Interviewer: This site crowds acids, bases and exposed aromatic rings together, so what must one small protein do to satisfy them all? The target is the invasion associated locus B (IalB) protein from a Rhodospirillales bacterium, and the binder is a 90-residue minibinder.

Target sequence: MASAMKRVHGKSCCFFLIYLISATIGVQLSTGTSAAFAETLGVHDAWSAFKTTESGGDACYIGAEPEKAEGDYDKRGEVYLLVTQRPGVKELDVVSIRAGYQYNQGSDVAVKIGGTSFSLFTSEGHAWARDTKTDKAMVNAMKRGSKMIVKGTSWRGTKTTDTYSLKGFTAAYKASRAACGLK
Starting binder sequence: MSKEEKAYEILKEVFKDGKILEFKFLDYKKDKKGNESFKVNAIVELDGEEEEIVSADIFIQKEPKEANVVYKSIDKDGFMSIRRVIVDLN

The two are predicted to dock like this:
């Protein structure tokens, strides 16, 4: 259930974070939990910035849902992309994608931003860059681009194409880094 | 070093600021290119925190020589998170 967050008691434990990421679609469940809540840092067009405190220190991140989600699927879970900063443990610019389904085992996710292409590895329902160089290159491309195209394949063989607006990415990115004491 | 020992040592580096209380080696795979992966479960005690339940996939790559550790953790309040951590295998 939880992206950077939680599974508990059906739907209650992760909804503060889900609410903040999902605020652009207006879906919200308000159930208190005693664990970490994300502080809203702002909404910048398609992108929202947040801060939370974890056992290893602060985590600051930005997220967006696709503006267009295409594929021949019947049901699909939440779909979003995060860029996360965890300076206390030196994990910066970590790009993650939640597909809303389980990826086909061993498949790669194709990402295109302008003229630049990236390939992400998959683990269950999430896609990740293979190294920090790729994470950084993707962030730099997202700062310059207008749209990001993400193509994945479910374990059932259903192909999806998701289009993310990059409007507001740089502003949200800067807000998240400033909140975590980064330049 | 056995596959189980290798997976344990990688996970130990991920949780170096705490300790692994329980560890279970679940699966091992090797693809056509020789890339290895492990699936493990653990219970960890994090520095200054209570125990967390961890489910991890460990993906070994040769260039750069690193492991990508993708793990879910569940804390005492039932909060789940998912992370990708890179471990240098120099």
């Amino acid at each position: 259930m939880a992206s950077a967050m939680k599974r508990v008691h059906g739907k209650s434990c992760c909804f503060f974070l889900i609410y903040l990421i999902s605020a652009t679609i207006g879906v919200q469940l308000s159930t208190g939990t005693s664990a970490a809540f994300a502080e809203t840092l702002g909404v910048h067009d398609a992108w929202s910035a947040f801060k939370t405190t974890e056992s290893g220190g602060d985590a600051c991140y930005i997220g967006a849902e696709p503006e267009k989600a295409e594929g021949d699927y019947d049901k699909r879970g939440e779909v979003y992309l995060l860029v996360t900063q965890r300076p206390g443990v030196k994990e910066l610019d970590v790009v993650s994608i939640r597909a809303g389904y389980q990826y086909n085992q061993g498949s790669d996710v194709a990402v295109k931003i302008g003229g630049t292409s990236f390939s992400l590895f998959t683990s269950e329902g999430h896609a990740w860059a293979r190294d920090t160089k790729t994470d950084k290159a993707m962030v730099n491309a997202m700062k310059r681009g207008s749209k990001m195209i993400v193509k994945g394949t479910s374990w059932r063989g259903t192909k999806t194409t998701d289009t993310y607006s990059l409007k507001g990415f740089t502003a949200a990115y800067k807000a998240s880094r400033a909140a975590c004491g980064l330049k | 070093m056995s596959k189980e020992e290798k997976a344990y040592e990688i996970l130990k580096e991920v949780f170096k600021d705490g300790k692994i209380l329980e560890f279970k080696f679940l699966d091992y795979k090797k693809d056509k290119k020789g890339n290895e992966s492990f699936k493990v479960n653990a219970i960890v005690e994090l520095d200054g925190e209570e125990e967390e339940i961890v489910s991890a996939d460990i993906f070994i790559q040769k260039e750069p020589k690193e492991a990508n550790v993708v793990y879910k953790s569940i804390d005492k309040d039932g909060f789940m998170s998912i992370r990708r951590v890179i471990v240098d295998l120099n």

Designer: It must match each patch with its opposite or its like. Target Glu91, Glu124, Asp131 and Asp135 call for positive charge, target Arg86 and Arg130 repel it, and target Phe121 and Trp128 offer flat, greasy surfaces. The starting binder meets them mostly with its strands. Both the structures and the verdicts here come from a prediction model's view of the interface; nothing has been measured in a lab.

Interviewer: Is the Glu49Met + Pro64Glu + Lys72Ser + Arg84Lys variant a stronger binder than the working design?

Designer: No, it is predicted to be far weaker, so the starting binder remains the working design. On strand 5, Lys72 forms a salt bridge with target Glu124, and Ser72 makes no steady contact. Met49, on strand 3, loses Glu49's packing on target Ser55. Lys84, on strand 6, keeps all of Arg84's contacts. Losing the positive charge opposite Glu124 may contribute, though the four swaps can't be separated.

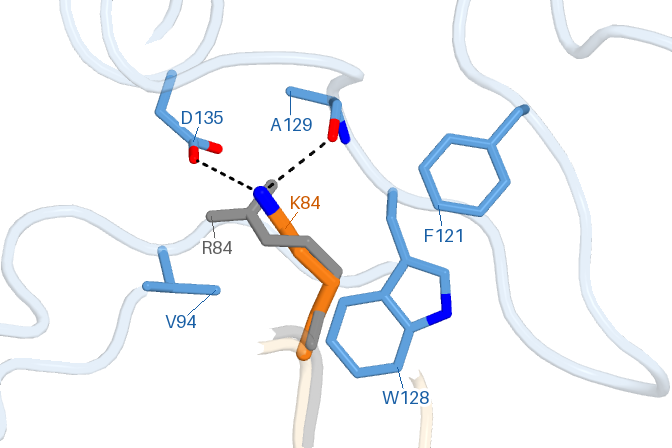
Arg84Lys, with the old side chain in gray, the new one in orange and target residues, including Trp128, Ala129 and Asp135, in blue. Here and below, any dashes link polar atoms that lie close in one sampled model; some don't hold up in repeat predictions, and the text doesn't count them.

Interviewer: Would Asp77Tyr + Gly78Tyr be worth synthesizing for tighter binding?

Designer: Probably not: the prediction is much worse binding, and neither swap is kept. These neighbors sit where a loop enters strand 6, and they have no steady target contact before or after. The pose shifts, and binder Asn68 stops packing on target Arg130. The contacts don't really explain so large a drop.

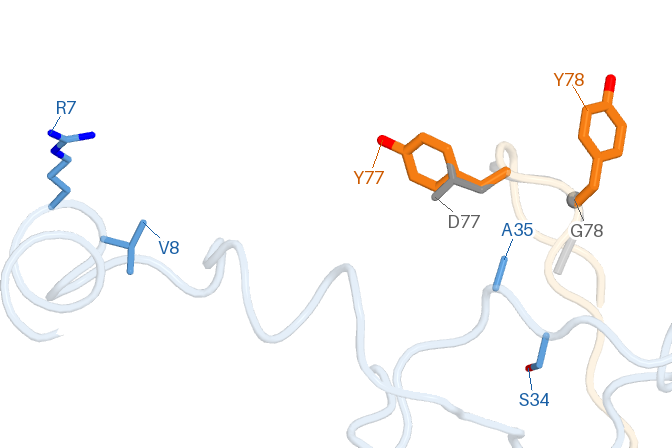
Asp77Tyr and Gly78Tyr, shown with target Arg7, Val8, Ser34 and Ala35.

Interviewer: Does Met80Tyr + Arg84Trp improve complementarity at the interface?

Designer: No, the computed fit becomes far worse, and the working design stands. On strand 6, Arg84 packs on target Trp128, hydrogen-bonds to the backbone of target Ala129 and forms a salt bridge with target Asp135. Trp84 ends up in a different pose, against target Phe50, Gly63, Ala64 and Tyr80, while Tyr80 of the binder packs on target Met5. Trp has no charge to offer Asp135, which may help explain why the original placement is lost.

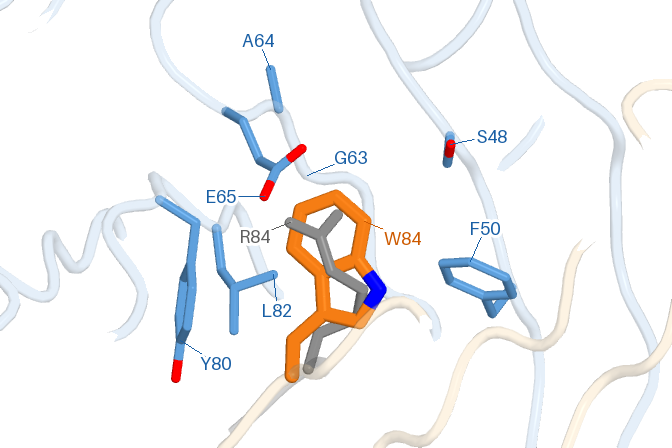
Arg84Trp, with the old binder laid onto the new pose, near target Phe50, Gly63, Ala64 and Tyr80.

Interviewer: What happens to binding when the binder carries Lys29Arg + Asp77Val + Arg83Glu + Arg84Ala?

Designer: It probably deteriorates badly, so none of the four is carried forward. The model finds no placement it trusts, so there are no new contacts to read. In the working design, Lys29 on strand 1 holds target Gln105, and Arg83 on strand 6 forms a salt bridge with target Glu91. Glu83 would put an acid where that partner is already acidic, a plausible part of the trouble.

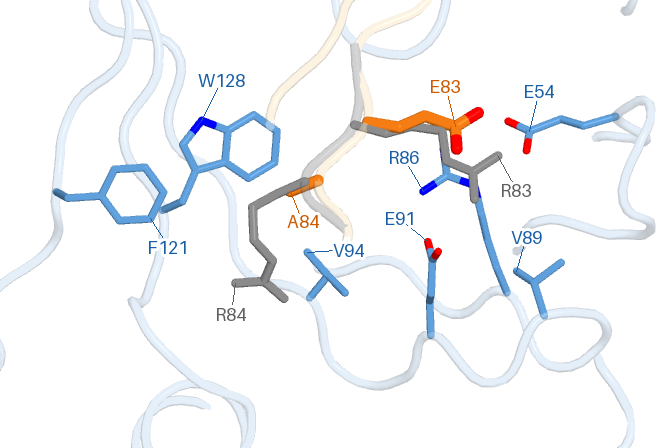
Arg83Glu and Arg84Ala, laid onto the earlier design's pose, near target Arg86, Glu91 and Trp128.

Interviewer: Does Asp75Phe + Arg83Ala turn this into a better or a worse binder?

Designer: A much worse one, by prediction, and the working design is unchanged. Asp75, on strand 5, touches nothing steadily, and neither does Phe75. Arg83 packs on target Arg86 and pairs with target Glu91; Ala83 only grazes Arg86 and Trp128. Ala is too short and uncharged to replace that salt bridge, a likely factor, although Phe75 can't be cleared.

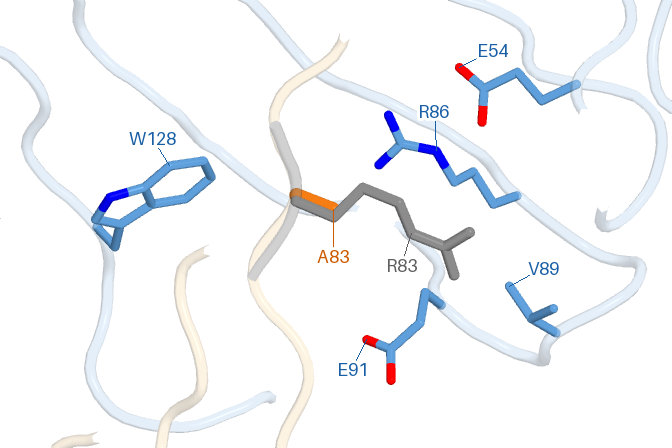
Arg83Ala, shown with target Arg86, Glu91 and Trp128.

Interviewer: Is the Pro64Tyr + Arg84Met variant worth pursuing for binding?

Designer: No, it is expected to bind far worse, and both swaps are dropped. Again the model gives no trustworthy pose. Pro64 lies in a loop and only brushes target Asp131, whereas Arg84 has its three contacts to lose. Met can be greasy against Trp128 but can't pair with Asp135, which may matter here.

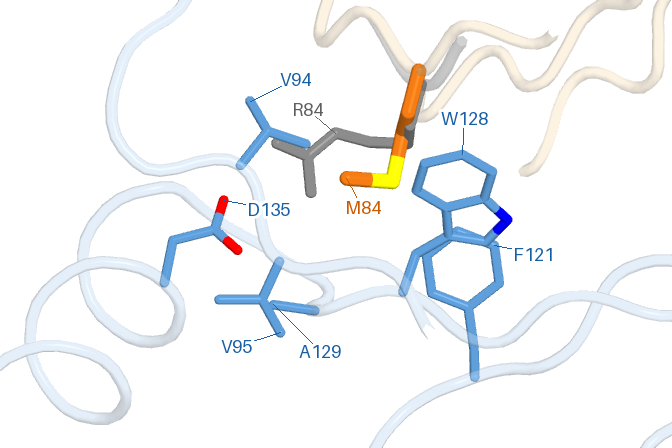
Arg84Met, laid onto the earlier design's pose, near target Trp128, Ala129 and Asp135.

Interviewer: Is the Met80Leu + Ile82Arg variant stronger than the working design?

Designer: No, it is modelled as far weaker, so the working design stays put. Ile82, on strand 6, packs on target His126 and Trp128. Arg82 keeps His126 but loses Trp128, and the pose shifts. Position 80 has no steady contact either way. A charged side chain probably suits this aromatic spot less well than a greasy one.

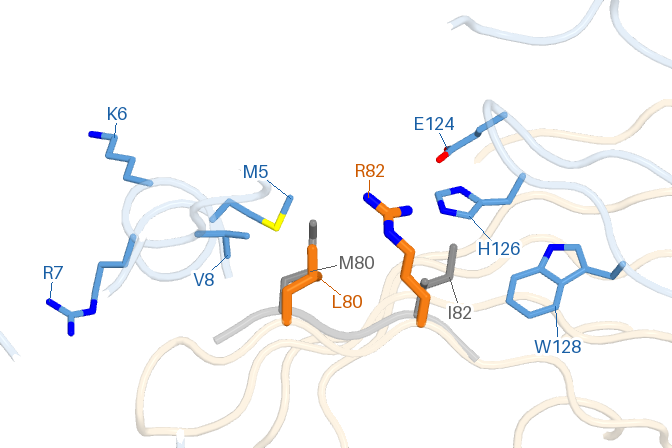
Ile82Arg and Met80Leu, shown with target Glu124, His126 and Trp128.

Interviewer: Would Lys29Arg + Glu66Tyr be worth synthesizing?

Designer: Likely yes: binding is predicted to improve, and both swaps enter the working design. Arg29 keeps Lys29's hydrogen bond to and packing on target Gln105. On strand 5, Glu66 merely grazes target Arg130 and Asp131, while Tyr66 hydrogen-bonds to the backbone of Arg130. Arg84 also gains packing on target Phe121. Replacing an acid beside Asp131 with a neutral, polar ring may help, but the pair was tried together.

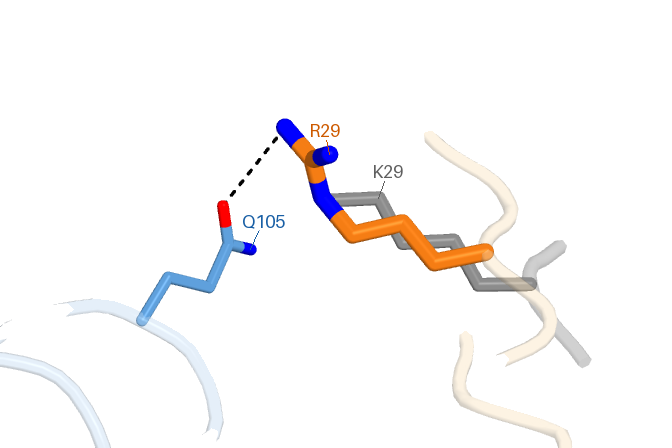
Lys29Arg, shown with target Gln105.

Interviewer: Does Arg29Lys + Asn68Phe + Gly78Asp + Phe79Tyr improve complementarity?

Designer: No, the predicted fit is far worse, and Arg29 stays. Lys29 keeps the hydrogen bond to target Gln105 but not the packing. On strand 5, Asn68 packs on target Phe121 and Arg130 and hydrogen-bonds to Arg130's backbone; Phe68 retains only Phe121. Tyr79, on strand 6, loses Phe79's packing on target Ile25. Phe68 has no polar group for that backbone, one possible cause among several.

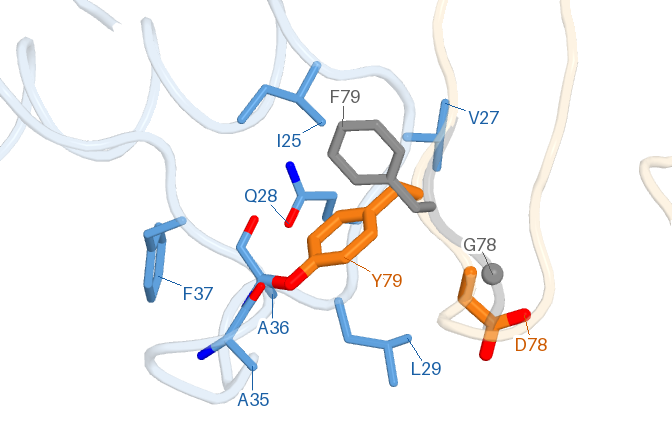
Phe79Tyr and Gly78Asp, shown with target Ile25, Ala35 and Phe37.

Interviewer: What happens to binding with Asp57Glu + Asn68Leu + Met80Arg + Ile82Val?

Designer: It probably stays level, so the working design is retained without these swaps. On strand 4, Glu57 keeps Asp57's hydrogen bond to target Ser123. Leu68 keeps packing on Phe121 and Arg130 but loses the backbone hydrogen bond. Val82 still packs on His126 and Trp128, and Arg80 has no steady contact. Most of the packing survives, which fits a tie.

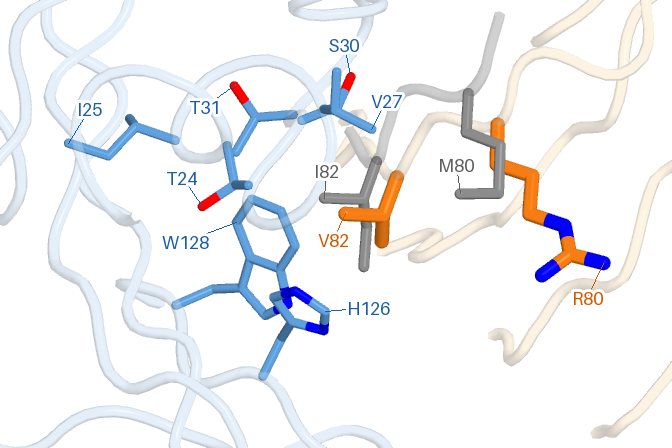
Met80Arg and Ile82Val, shown with target Ile25, His126 and Trp128.

Interviewer: Do Glu51Asp + Val70Pro + Phe79Tyr + Arg83Tyr make a better or a worse binder?

Designer: A far worse one, according to the model, and nothing is carried forward. Asp51, on strand 3, loses Glu51's hydrogen bond to target Ser55. Pro70, on strand 5, keeps Phe121 and Trp128 but not Ser123. Tyr79 moves from target Ile25 to Lys11. Tyr83 packs on target Glu54 and Arg86 without the salt bridge to Glu91. That missing charge is a reasonable suspect, not a proven one.

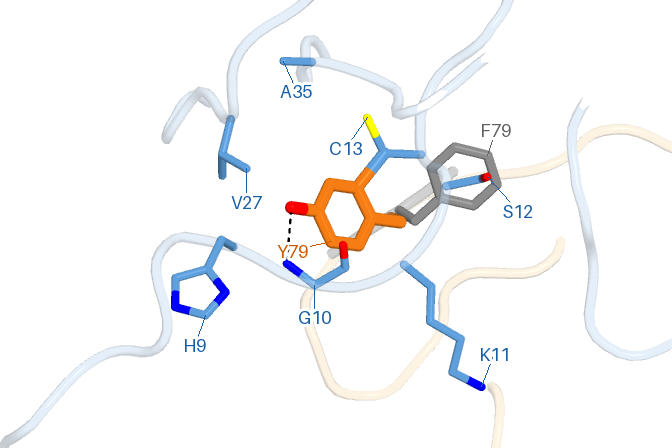
Phe79Tyr, shown with target Lys11, Val27 and Ala35.

Interviewer: Is Phe59His + Asp75Asn worth pursuing?

Designer: No, binding is predicted to be worse, and the working design keeps Phe59 and Asp75. On strand 4, Phe59 packs on target Phe121 and Ser123; His59 reaches only Phe121. Position 75 has no steady contact in either version. His is more polar than Phe, so it may suit this greasy contact less.

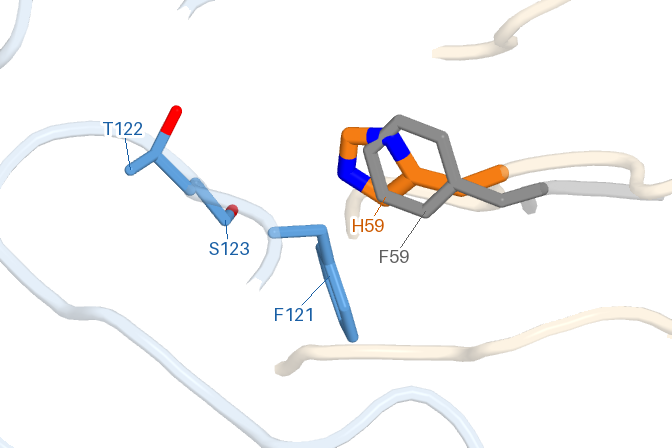
Phe59His, shown with target Phe121, Thr122 and Ser123.

Interviewer: Is the Val54Gln + Asp75Asn + Phe79Gln + Ser81Thr variant stronger than the working design?

Designer: Yes, it is predicted to be stronger, and all four swaps are carried forward. On strand 6, Gln79 trades packing on target Ile25 for a hydrogen bond to the backbone of target Thr53. Nearby, Thr81 packs on target Glu54, which Ser81 only grazes. Asn75 brushes target Ser55, and Gln54 on strand 3 has no steady contact. Gln's polar end suits exposed backbone, a likely but unisolated benefit.

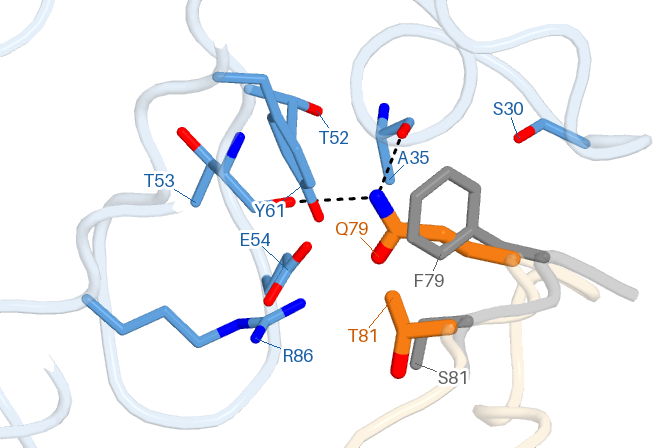
Phe79Gln and Ser81Thr, shown with target Thr52, Thr53 and Glu54.

Interviewer: Would Lys39Glu + Phe59Asn + Gln61Gly + Ile86Phe be worth synthesizing?

Designer: Probably not; much worse binding is predicted, so the working design holds. Lys39, on strand 2, forms a salt bridge with target Glu124, and Glu39 has no steady contact. Asn59 scarcely meets Phe121, and Gly61 loses a faint touch on Arg130. Phe86, on strand 6, still packs on Asp131 as Ile86 does. Placing an acid near Glu124 is a likely contributor.

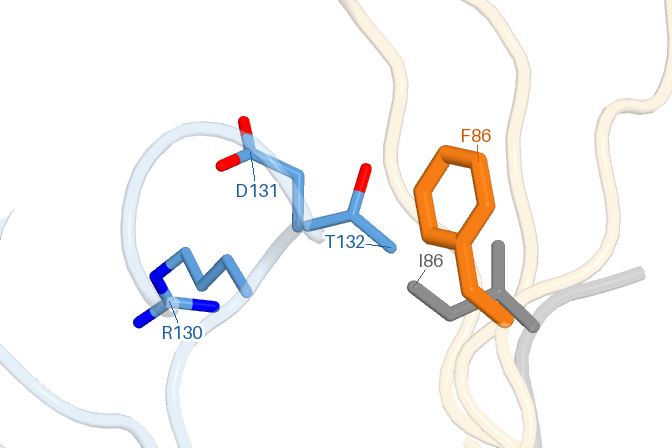
Ile86Phe, shown with target Arg130, Asp131 and Thr132.

Interviewer: Does Asn41Ala + Phe59His improve complementarity?

Designer: No, the modelled interface is worse, and neither swap is kept. Position 41, on strand 2, has no steady target contact before or after. His59 again holds Phe121 but gives up Ser123. Its greater polarity remains a plausible reason, since this is the second setback that includes Phe59His.

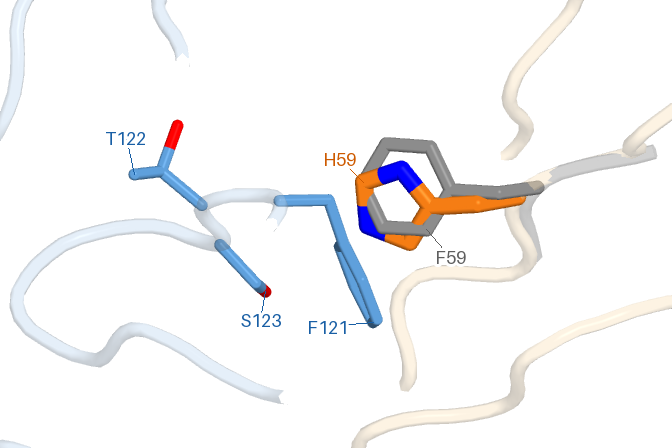
Phe59His, in the variant with Asn41Ala, near target Phe121 and Ser123.

Interviewer: What happens to binding with Asp57Tyr + Phe59Asp + Pro64Gly + Gln79Tyr?

Designer: It probably deteriorates, and the working design is kept. Tyr57 swaps its link to Ser123 for a hydrogen bond to and packing on target Glu124, while Lys39 loses its salt bridge there. Asp59 barely reaches Phe121. Tyr79 packs on target Ala36 but gives up Thr53's backbone. Gly64 has no steady contact. A charged Asp against an aromatic ring may be part of the cost.

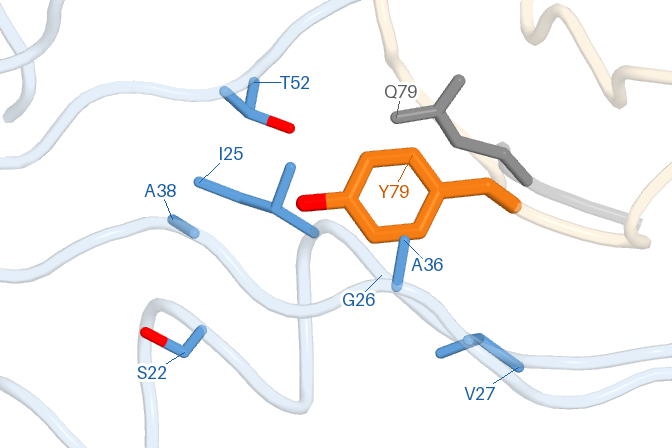
Gln79Tyr, shown with target Ile25, Ala36 and Thr52.

Interviewer: Which design comes out on top?

Designer: The one carrying Lys29Arg + Glu66Tyr + Val54Gln + Asp75Asn + Phe79Gln + Ser81Thr. It is predicted to bind far more strongly than the starting binder, with a confidently modelled interface.

Best design sequence: MSKEEKAYEILKEVFKDGKILEFKFLDYRKDKKGNESFKVNAIVELDGEEEEIQSADIFIQKEPKYANVVYKSINKDGQMTIRRVIVDLN

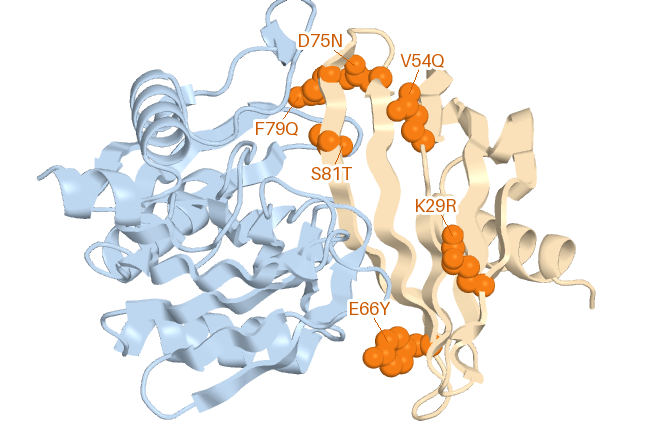
The whole complex, with the target in pale blue, the binder in pale orange and the side chains that differ from the start as orange spheres.

Interviewer: So what does this target want from a binder?

Designer: The predictions favor positive charge facing the acids: Lys39 and Lys72 toward Glu124, Arg83 toward Glu91, and Arg84 toward Asp135. Every variant that changes 83 or 84 falls far behind, always with other swaps present. Lys84 keeps Arg84's contacts, so that swap may not be to blame.

They also favor greasy side chains on the aromatic patch. Phe59 looks valuable, since His, Asn and Asp all appear in weaker variants. Val70 packs there too, and position 82 seems to accept Ile or Val but perhaps not Arg. At 68, Asn makes the fuller set of contacts, and Leu appears in a variant that holds level.

At the edges, polar groups that reach the target's backbone look useful: Tyr66 at Arg130 and Gln79 at Thr53. Tyr79 appears only in variants that lose ground.

What to avoid, then, is an acid facing Glu91 or Glu124, a polar or charged replacement for Phe59, and casual changes at 77 and 78. Variants altering those two all do far worse, for reasons the contacts don't show. Most swaps were tested in groups, so these are leanings, not rules.